# Fitting a nanobody to proteasome assembly chaperone 3

This site on proteasome assembly chaperone 3, from leotiomyceta, posed a problem of mixed chemistry. A strand and a helix presented nonpolar side chains among charged ones, so a binder had to cover greasy surface without stranding polar groups away from water.

Target sequence: MASAIQGHGSSSTPIEVSFPLPKAPQTNIHMQLRNNGTSLLLFLTTTTPESASSTPLGSFVYSMPNKSSPSNPYSTPLYTHSANLDFTTRLSKVLARKMNKPVYVGNSISFASAGMGGTVEEEMEGFRRIVEVVTGLAEKDKELANQ

Starting nanobody (VHH): QVQLVESGGGLVQAGGSLRLSCAASGRTVIIYSIGWFRQAQGKEREFVATINLIVPSTYYTNSVKGRFTISRDDATNTVYLQMNSLKPEDTAIYYCAANVNGKLPPPTDESDYNYWGQGTQVTVSS

This is the structural model for those sequences.
């Protein structure tokens, strides 16, 4: 069933990127991004040299643009983990607005296990970097489609 | 599969300028960074400059800082290396190279670059 459609000849894979967490360079954010045209699917986790003990299941949030109130995208949590739900919700809303399409964000990042224990600055810089990377990747992905 | 073609090399007097271009074709994958490397006769290839194409950032080897500028043209997906105040020691074959491994910030090690151009000769006369 999983391979019923042209899956064997397809070279389509999620985009995978890794980058160090700002302010905690021993910890990497691993990002997996899939653009299916009508929506964006983003998964995030932190990895360390001890990544065998990776973080538990995180939050999964759906957000979409709100034409009536563009600064307030619609958001619906699909699976919640209290420690990271707020971050995941805010990220999905920002991305839905910036990308002007529905966005699913699954987030297992653990800032508490990062270098300084998850300071506000570490979270803010991580958030900003994730948005920069997603928007940059989406731009390049569009350019590939248009060539 | 990515093919890279350098252009803009040539002979120039010391103190002069050249602009090298790196054009990518056959792009079926995202290019994360474009780097310039150079190899003088009898020497190992060395890093010159690199630019991240996802989140703009640049890095230069110390001997070219302030003289060389790496940039991109968003419309044509071409990366340029503007080389000013050229010196005889800048004489080399210049290669552009592409990283497709999703590493940020842009790497300076040639082993992190997956695709390479054929090179363009830059000769700076005294």
């Amino acid at each position: 069933m999983a391979s019923a459609i042209q899956g064997h000849g397809s070279s389509s894979t999620p985009i995978e990127v890794s980058f160090p967490l700002p302010k905690a360079p021993q910890t990497n954010i691993h990002m997996q991004l899939r653009n299916n045209g009508t929506s964006l699917l983003l998964f995030l986790t932190t990895t360390t040299p001890e990544s065998a003990s990776s973080t538990p299941l995180g939050s999964f949030v759906y957000s979409m643009p709100n034409k009536s109130s563009p600064s307030n995208p619609y958001s619906t949590p699909l699976y919640t983990h209290s420690a990271n739900l707020d971050f995941t919700t805010r990220l999905s809303k920002v991305l839905a607005r910036k990308m002007n399409k529905p966005v699913y964000v699954g987030n297992s990042i653990s800032f508490a296990s990062a270098g300084m224990g998850g300071t506000v600055e570490e979270e803010m810089e991580g958030f900003r970097r994730i948005v920069e990377v997603v928007t940059g990747l989406a731009e390049k992905d569009k350019e590939l489609a248009n060539q | 599969q990515v093919q890279l073609v350098e252009s803009g090399g040539g002979l120039v007097q010391a103190g002069g300028s050249l602009r090298l271009s790196c054009a990518a074709s056959g792009r079926t994958v995202i290019i994360y960074s474009i780097g310039w490397f150079r190899q003088a006769q009898g020497k190992e290839r060395e890093f010159v400059a690199t630019i991240n194409l996802i989140v703009p950032s640049t890095y230069y080897t110390n001997s070219v800082k302030g003289r060389f500028t790496i940039s991109r043209d968003d419309a044509t997906n071409t990366v340029y290396l503007q080389m000013n105040s050229l010196k005889p020691e800048d004489t080399a074959i210049y290669y552009c190279a592409a990283n497709v491994n999703g590493k940020l910030p842009p790497p300076t090690d040639e082993s992190d670059y997956n695709y390479w151009g054929q090179g363009t000769q830059v000769t700076v006369s005294s």

Numbering is sequential along each chain and follows no antibody scheme. All structures and outcomes here were computed, with designs judged at their modelled interfaces, and none was measured.

At the start, the binder's CDR1 lay against target I15, V17, L137 and K140, and CDR2 covered the helix from E132 to K140. CDR3 followed the strand from V17 to P20. Each variant was built on the best design so far, and swaps always refer to binder residues.

## Y32A and I54L

With Y32A and I54L in place, predicted binding was far weaker than for the starting design. Binder Y32 had rested on target V17 and L137, and I54 on G136, L137 and K140. The variant could not be placed reliably. Alanine removed a ring and leucine moved a branch point, but their effects could not be separated. Neither was kept.

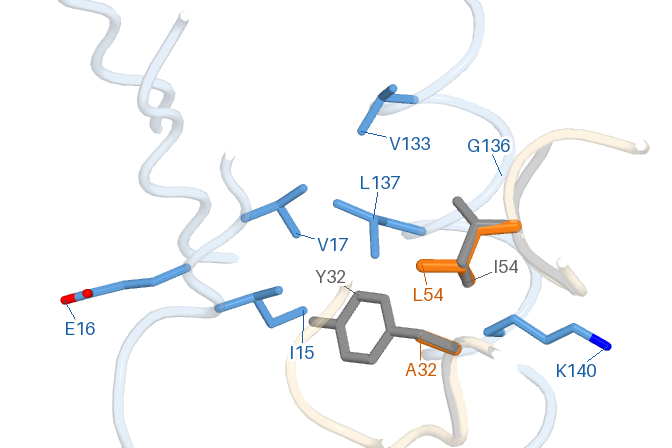
Y32A and I54L, laid onto the earlier pose near target V17, L137 and K140, with old side chains gray, new ones orange and target residues blue. Each close-up shows one of several predicted models, with close polar atoms joined by dashes; a bond that most other predictions lack is treated as absent in the text.

## V29F

Put simply, V29F was predicted to make the binder stick much less tightly. V29 in CDR1 had only grazed target L144, and phenylalanine left no dependable pose. The larger ring may have disturbed the loop's own shape. Valine stayed.

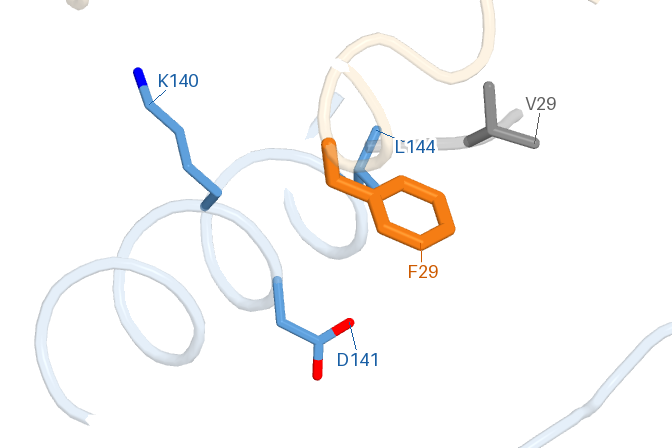
V29F, laid onto the earlier pose near target K140, D141 and L144.

## P105W

When P105W was tried, modelled binding rose. The CDR3 proline had touched target P20. Tryptophan lay against S18 and P20, and its backbone hydrogen-bonded to target N28. A broad ring can cover more surface, and replacing proline frees a backbone NH; either may have helped.

The pose also shifted. Binder I54 traded target G136 for V133, V55 traded E132 for F19 and R129, and I30 left I15. This became the best design so far.

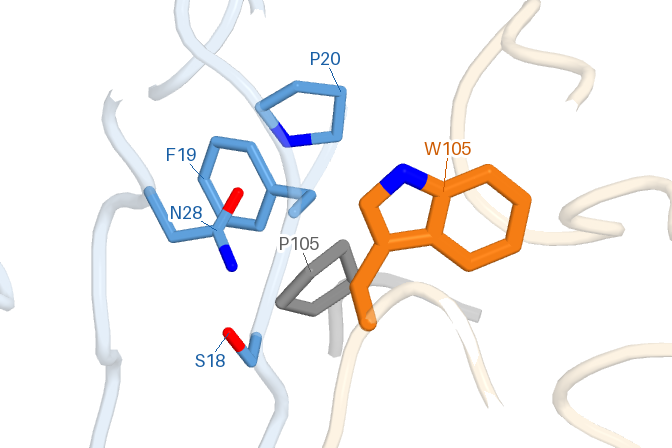
P105W beside target S18, F19, P20 and N28, with the old binder laid onto the new pose.

## T28I

The T28I variant was expected to bind far more weakly than the P105W design. Threonine in CDR1 had brushed target L144, whereas isoleucine made no lasting contact. The pose moved and binder I30 lost target K140. The added nonpolar surface apparently found no partner, though that hardly explained so large a drop. The swap was discarded.

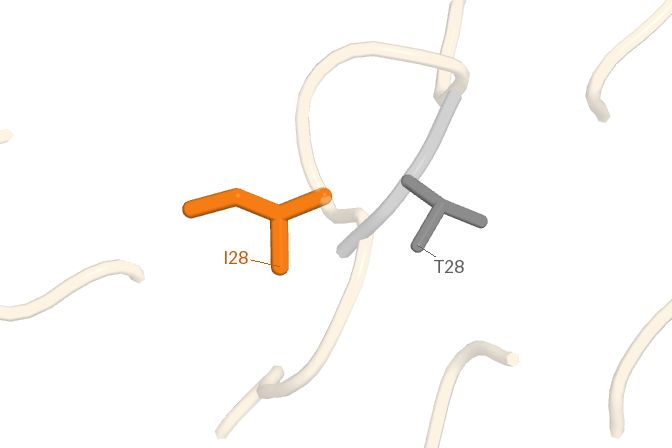
T28I, with the old binder laid onto the new pose and no target residue near enough to draw.

## Y32T and S57Y

The variant combining Y32T and S57Y showed poorer predicted binding. Binder Y32 had leaned on target V17, while threonine only skimmed E16. In CDR2, S57 had touched P20; tyrosine spread across F19, P20 and R129, hydrogen-bonding to R129 and the P20 backbone.

Binder V55 and P56 lost target R129, although I30 gained I15, V55 gained V133 and G102 formed a backbone bond with V17. Losing the ring at 32 may have outweighed these additions, but neither swap was tested alone. Both were dropped.

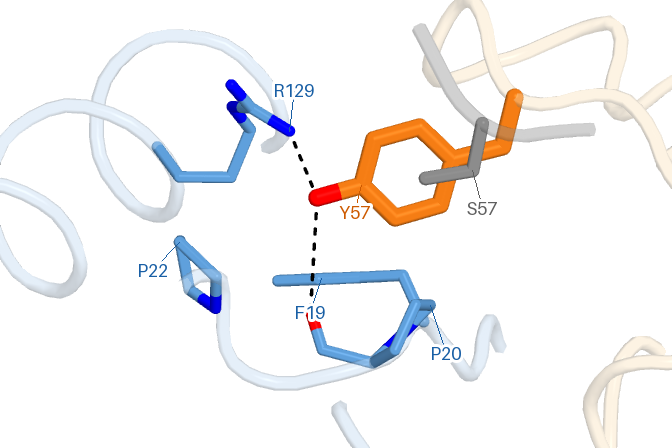
S57Y beside target F19, P20, P22 and R129.

## K103L

With K103L in place, computed binding was much weaker than for the best design so far. The CDR3 lysine had lain against target E16, and the leucine variant found no trustworthy pose. A positive side chain plausibly suited that acidic neighbour better than a purely nonpolar one. Lysine was retained.

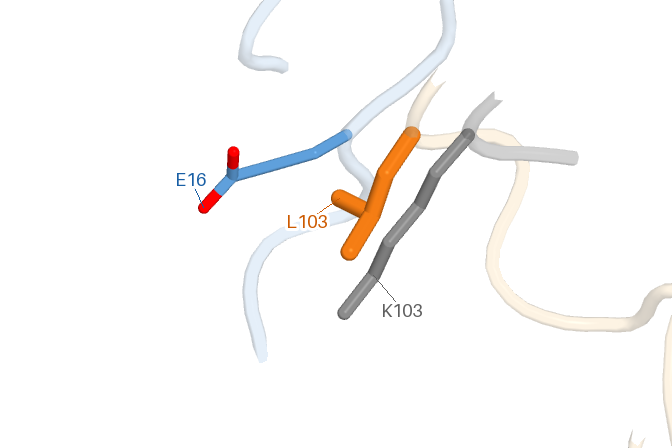
K103L beside target E16.

## S57N

S57N was predicted to make the binder hold the target less tightly. Serine and asparagine both touched target P20, so the contacts did not explain the decline. Serine remained.

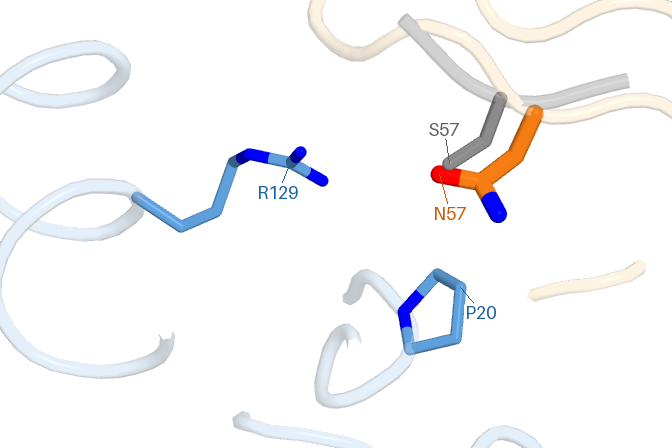
S57N near target P20 and R129.

## I30M and G102V

When I30M and G102V were tried together, modelled binding fell steeply. Binder I30 had sat against target K140 and L144, and G102 had shared a backbone hydrogen bond with S18. No convincing pose remained. Methionine added flexibility to CDR1 and valine added bulk to CDR3, and either could have been responsible. Neither was carried forward.

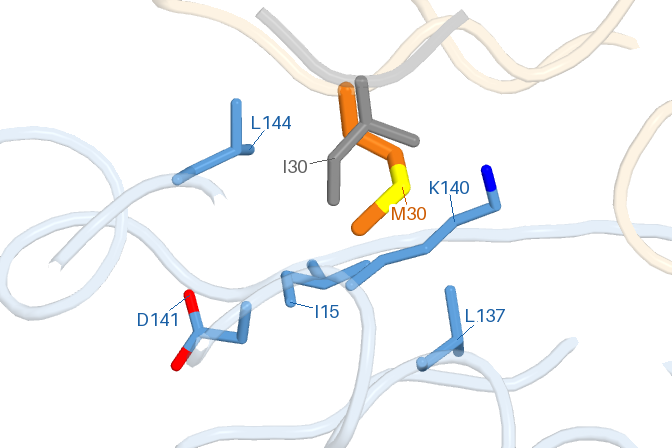
I30M near target I15, L137, K140 and L144.

## G102L

The G102L variant was expected to bind far more weakly than the best design so far. Glycine had paired its backbone with target S18, but with leucine the binder had no reliable placement. Glycine permits close approach and unusual backbone angles, and a side chain may have denied both. This also made G102V a plausible cause of the preceding loss. Glycine stayed.

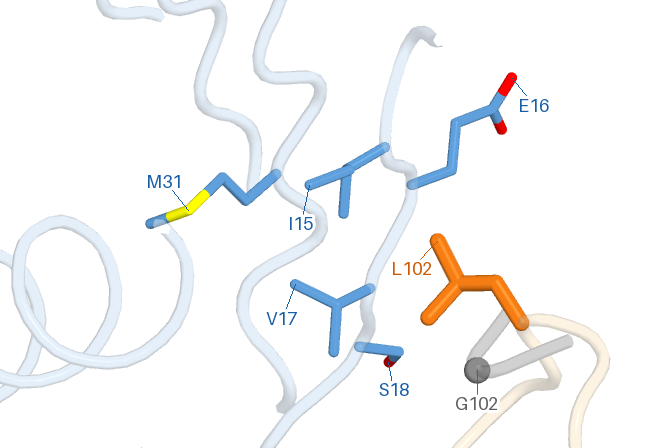
G102L, laid onto the earlier pose near target I15, E16, V17 and S18.

## T28K

The T28K variant showed better predicted binding. Where threonine had brushed target L144, lysine hydrogen-bonded through its backbone to Q147. No salt bridge appeared. Threonine and isoleucine both branch next to the backbone, so removing that branch may have let the loop settle more favorably. T28K joined P105W in the best design so far.

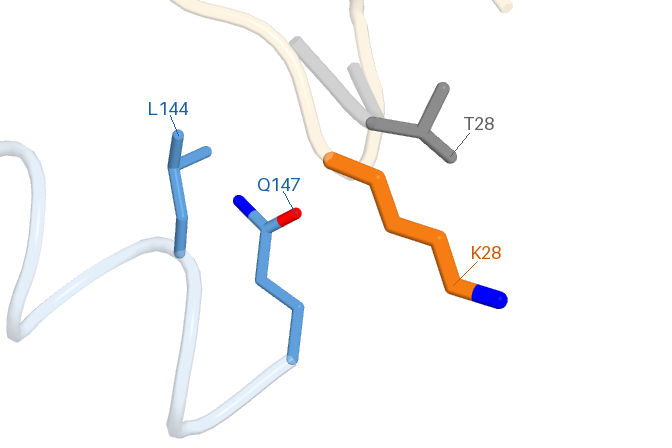
T28K beside target L144 and Q147.

## K28Y

With K28Y in place, predicted binding was about the same as for the best design so far. The backbone bond to target Q147 gave way to one with target K98, in a different pose. Lysine's charge therefore seemed dispensable, although the changed pose limited the comparison. With no gain, lysine was kept.

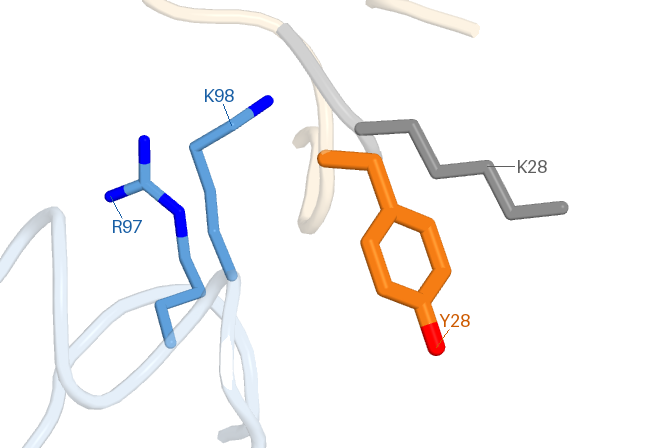
K28Y near target R97 and K98, with the old binder laid onto the new pose.

## Y32F and P107V

Together, Y32F and P107V were predicted to make the binder stick more tightly. Binder Y32 had contacted target V17, while phenylalanine reached I15, V17 and L137. Position 107 in CDR3 made no persistent contact as either proline or valine.

The pose shifted: binder I30 regained target I15, I54 exchanged V133 for G136 and L137, and V55 left F19 and R129. Removing the hydroxyl may have suited the ring to this nonpolar patch, but P107V could have acted through loop shape, so neither earned sole credit. Both entered the best design so far.

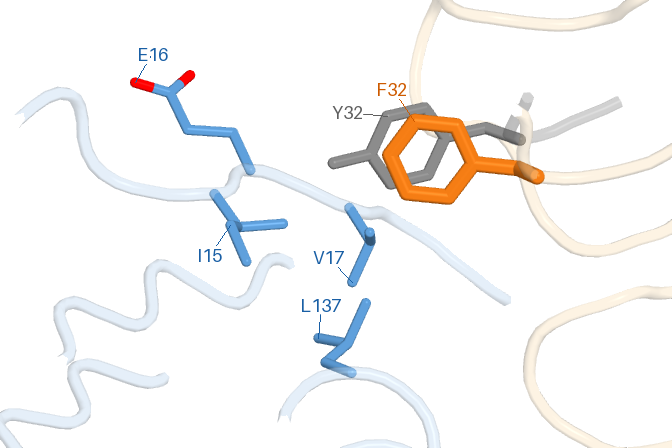
Y32F beside target I15, E16, V17 and L137.

## N101D

When N101D was tried, computed binding dropped sharply. Both asparagine and aspartate at this CDR3 position lightly touched target E16, so the new negative charge may have been repelled. In the shifted pose, binder I30 lost target I15 and F32 lost L137, while I54 slid from G136 toward V17 and V133. Asparagine was retained.

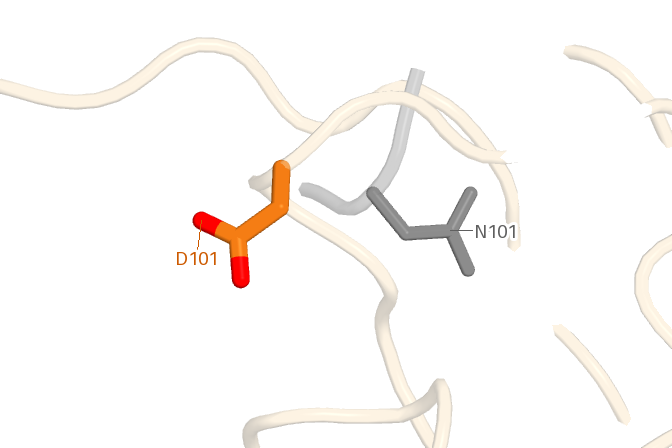
N101D, with no target residue close enough to be shown.

## L104T

The L104T variant was expected to bind more weakly than the best design so far. In CDR3, L104 had bridged target V17 and F19 on the strand and V133 on the helix, while bonding backbone to backbone with S18. Threonine merely grazed S18, probably being too short and polar to fill that space. Binder I54 and V55 picked up V133 and F19, but I30 lost I15 and F32 lost L137. The swap was not kept.

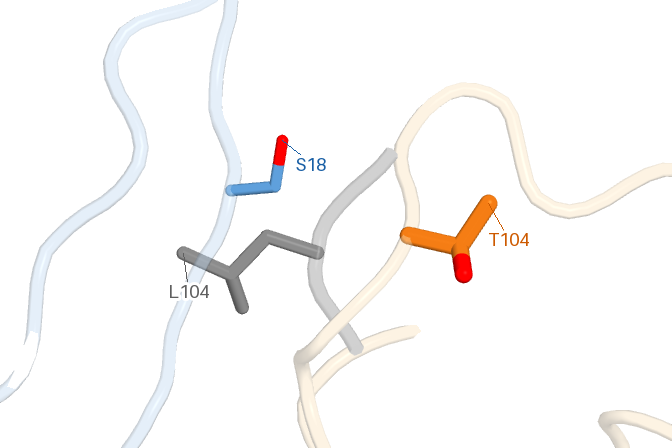
L104T beside target S18, with the old binder laid onto the new pose.

## L104R

The L104R variant showed poorer modelled binding. Arginine gave up leucine's nonpolar contacts and backbone bond, leaving a faint touch on target S18. It had length, but its charged tip was presumably unsuited to the greasy patch. In CDR1, K28 lost target Q147, I30 lost I15 and F32 lost L137. Leucine stayed.

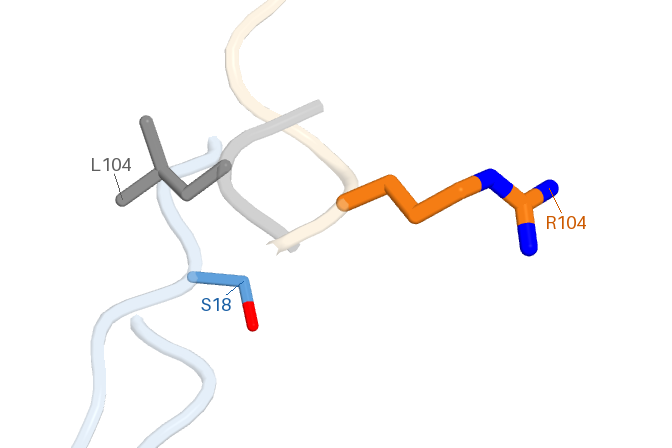
L104R beside target S18, with the old binder laid onto the new pose.

## G102S

With G102S in place, predicted binding was far weaker than for the best design so far. Glycine's backbone bond to target S18 disappeared, and serine only skimmed E16, V17 and S18. The pose moved, costing CDR1 its contacts with Q147, I15 and L137. Alongside G102L, this suggested that even a small side chain obstructed pairing with the strand. Glycine was kept.

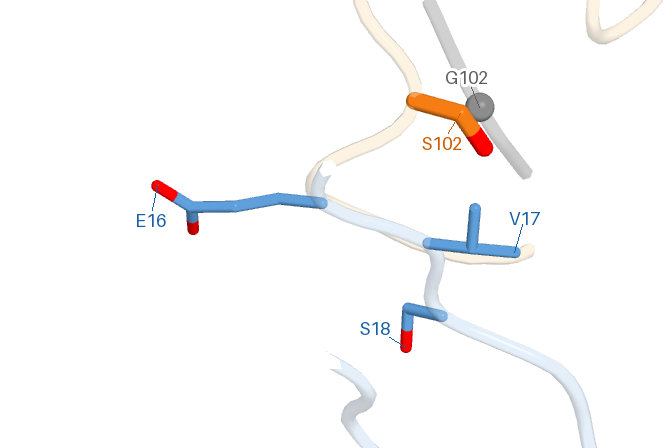
G102S beside target E16, V17 and S18.

## L104V

L104V was predicted to loosen the binder's grip. Valine only brushed target S18, losing leucine's backbone bond and its contacts with V17, F19 and V133. Binder I54 and V55 took up those nonpolar residues in a shifted pose but left G136 and E132, and F32 left L137. Being nonpolar was apparently not enough without leucine's reach and shape. The swap was dropped.

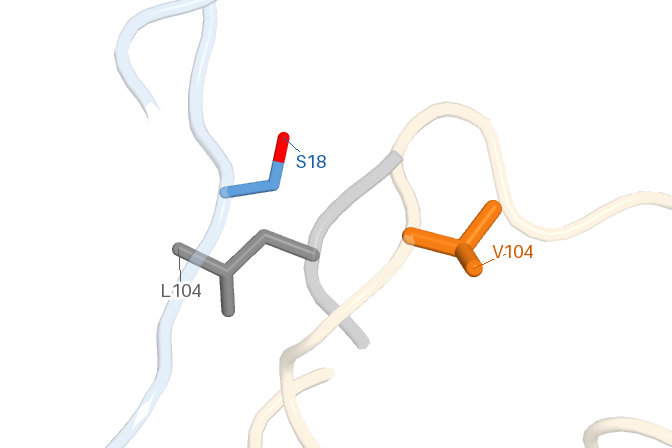
L104V beside target S18, with the old binder laid onto the new pose.

## The final design

The best design overall carried T28K, Y32F, P105W and P107V. It was predicted to bind far better than the starting nanobody, with a confidently modelled interface.

Final sequence: QVQLVESGGGLVQAGGSLRLSCAASGRKVIIFSIGWFRQAQGKEREFVATINLIVPSTYYTNSVKGRFTISRDDATNTVYLQMNSLKPEDTAIYYCAANVNGKLWPVTDESDYNYWGQGTQVTVSS

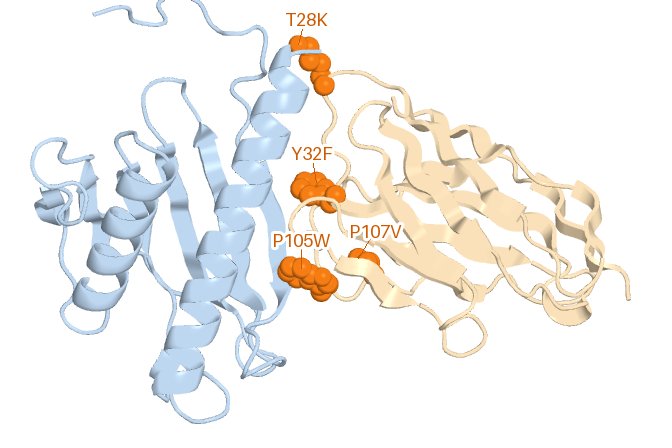
The whole final complex, with the target pale blue, the binder pale orange and side chains differing from the start as orange spheres.

## What this target wanted

The predictions favored nonpolar cover across the strand and helix. Binder L104 spanned target V17, F19 and V133, and W105 finished against F19, P20, R129 and V133. F32 covered I15, V17 and L137, although no swap at 32 was tested alone. Binder I30 on target I15, and I54 and V55 on the helix, completed this surface.

Along the strand, they favored backbone pairing with target S18 through binder G102 and L104, with neutral N101 and positive K103 near target E16. At binder position 28, lysine or tyrosine was preferred to the β-branched residues tried, and serine was preferred to asparagine at 57.

The changes to avoid, by these predictions, were a side chain at 102, a shorter or charged residue at 104, an acid at 101, leucine at 103 and a bulky ring at 29.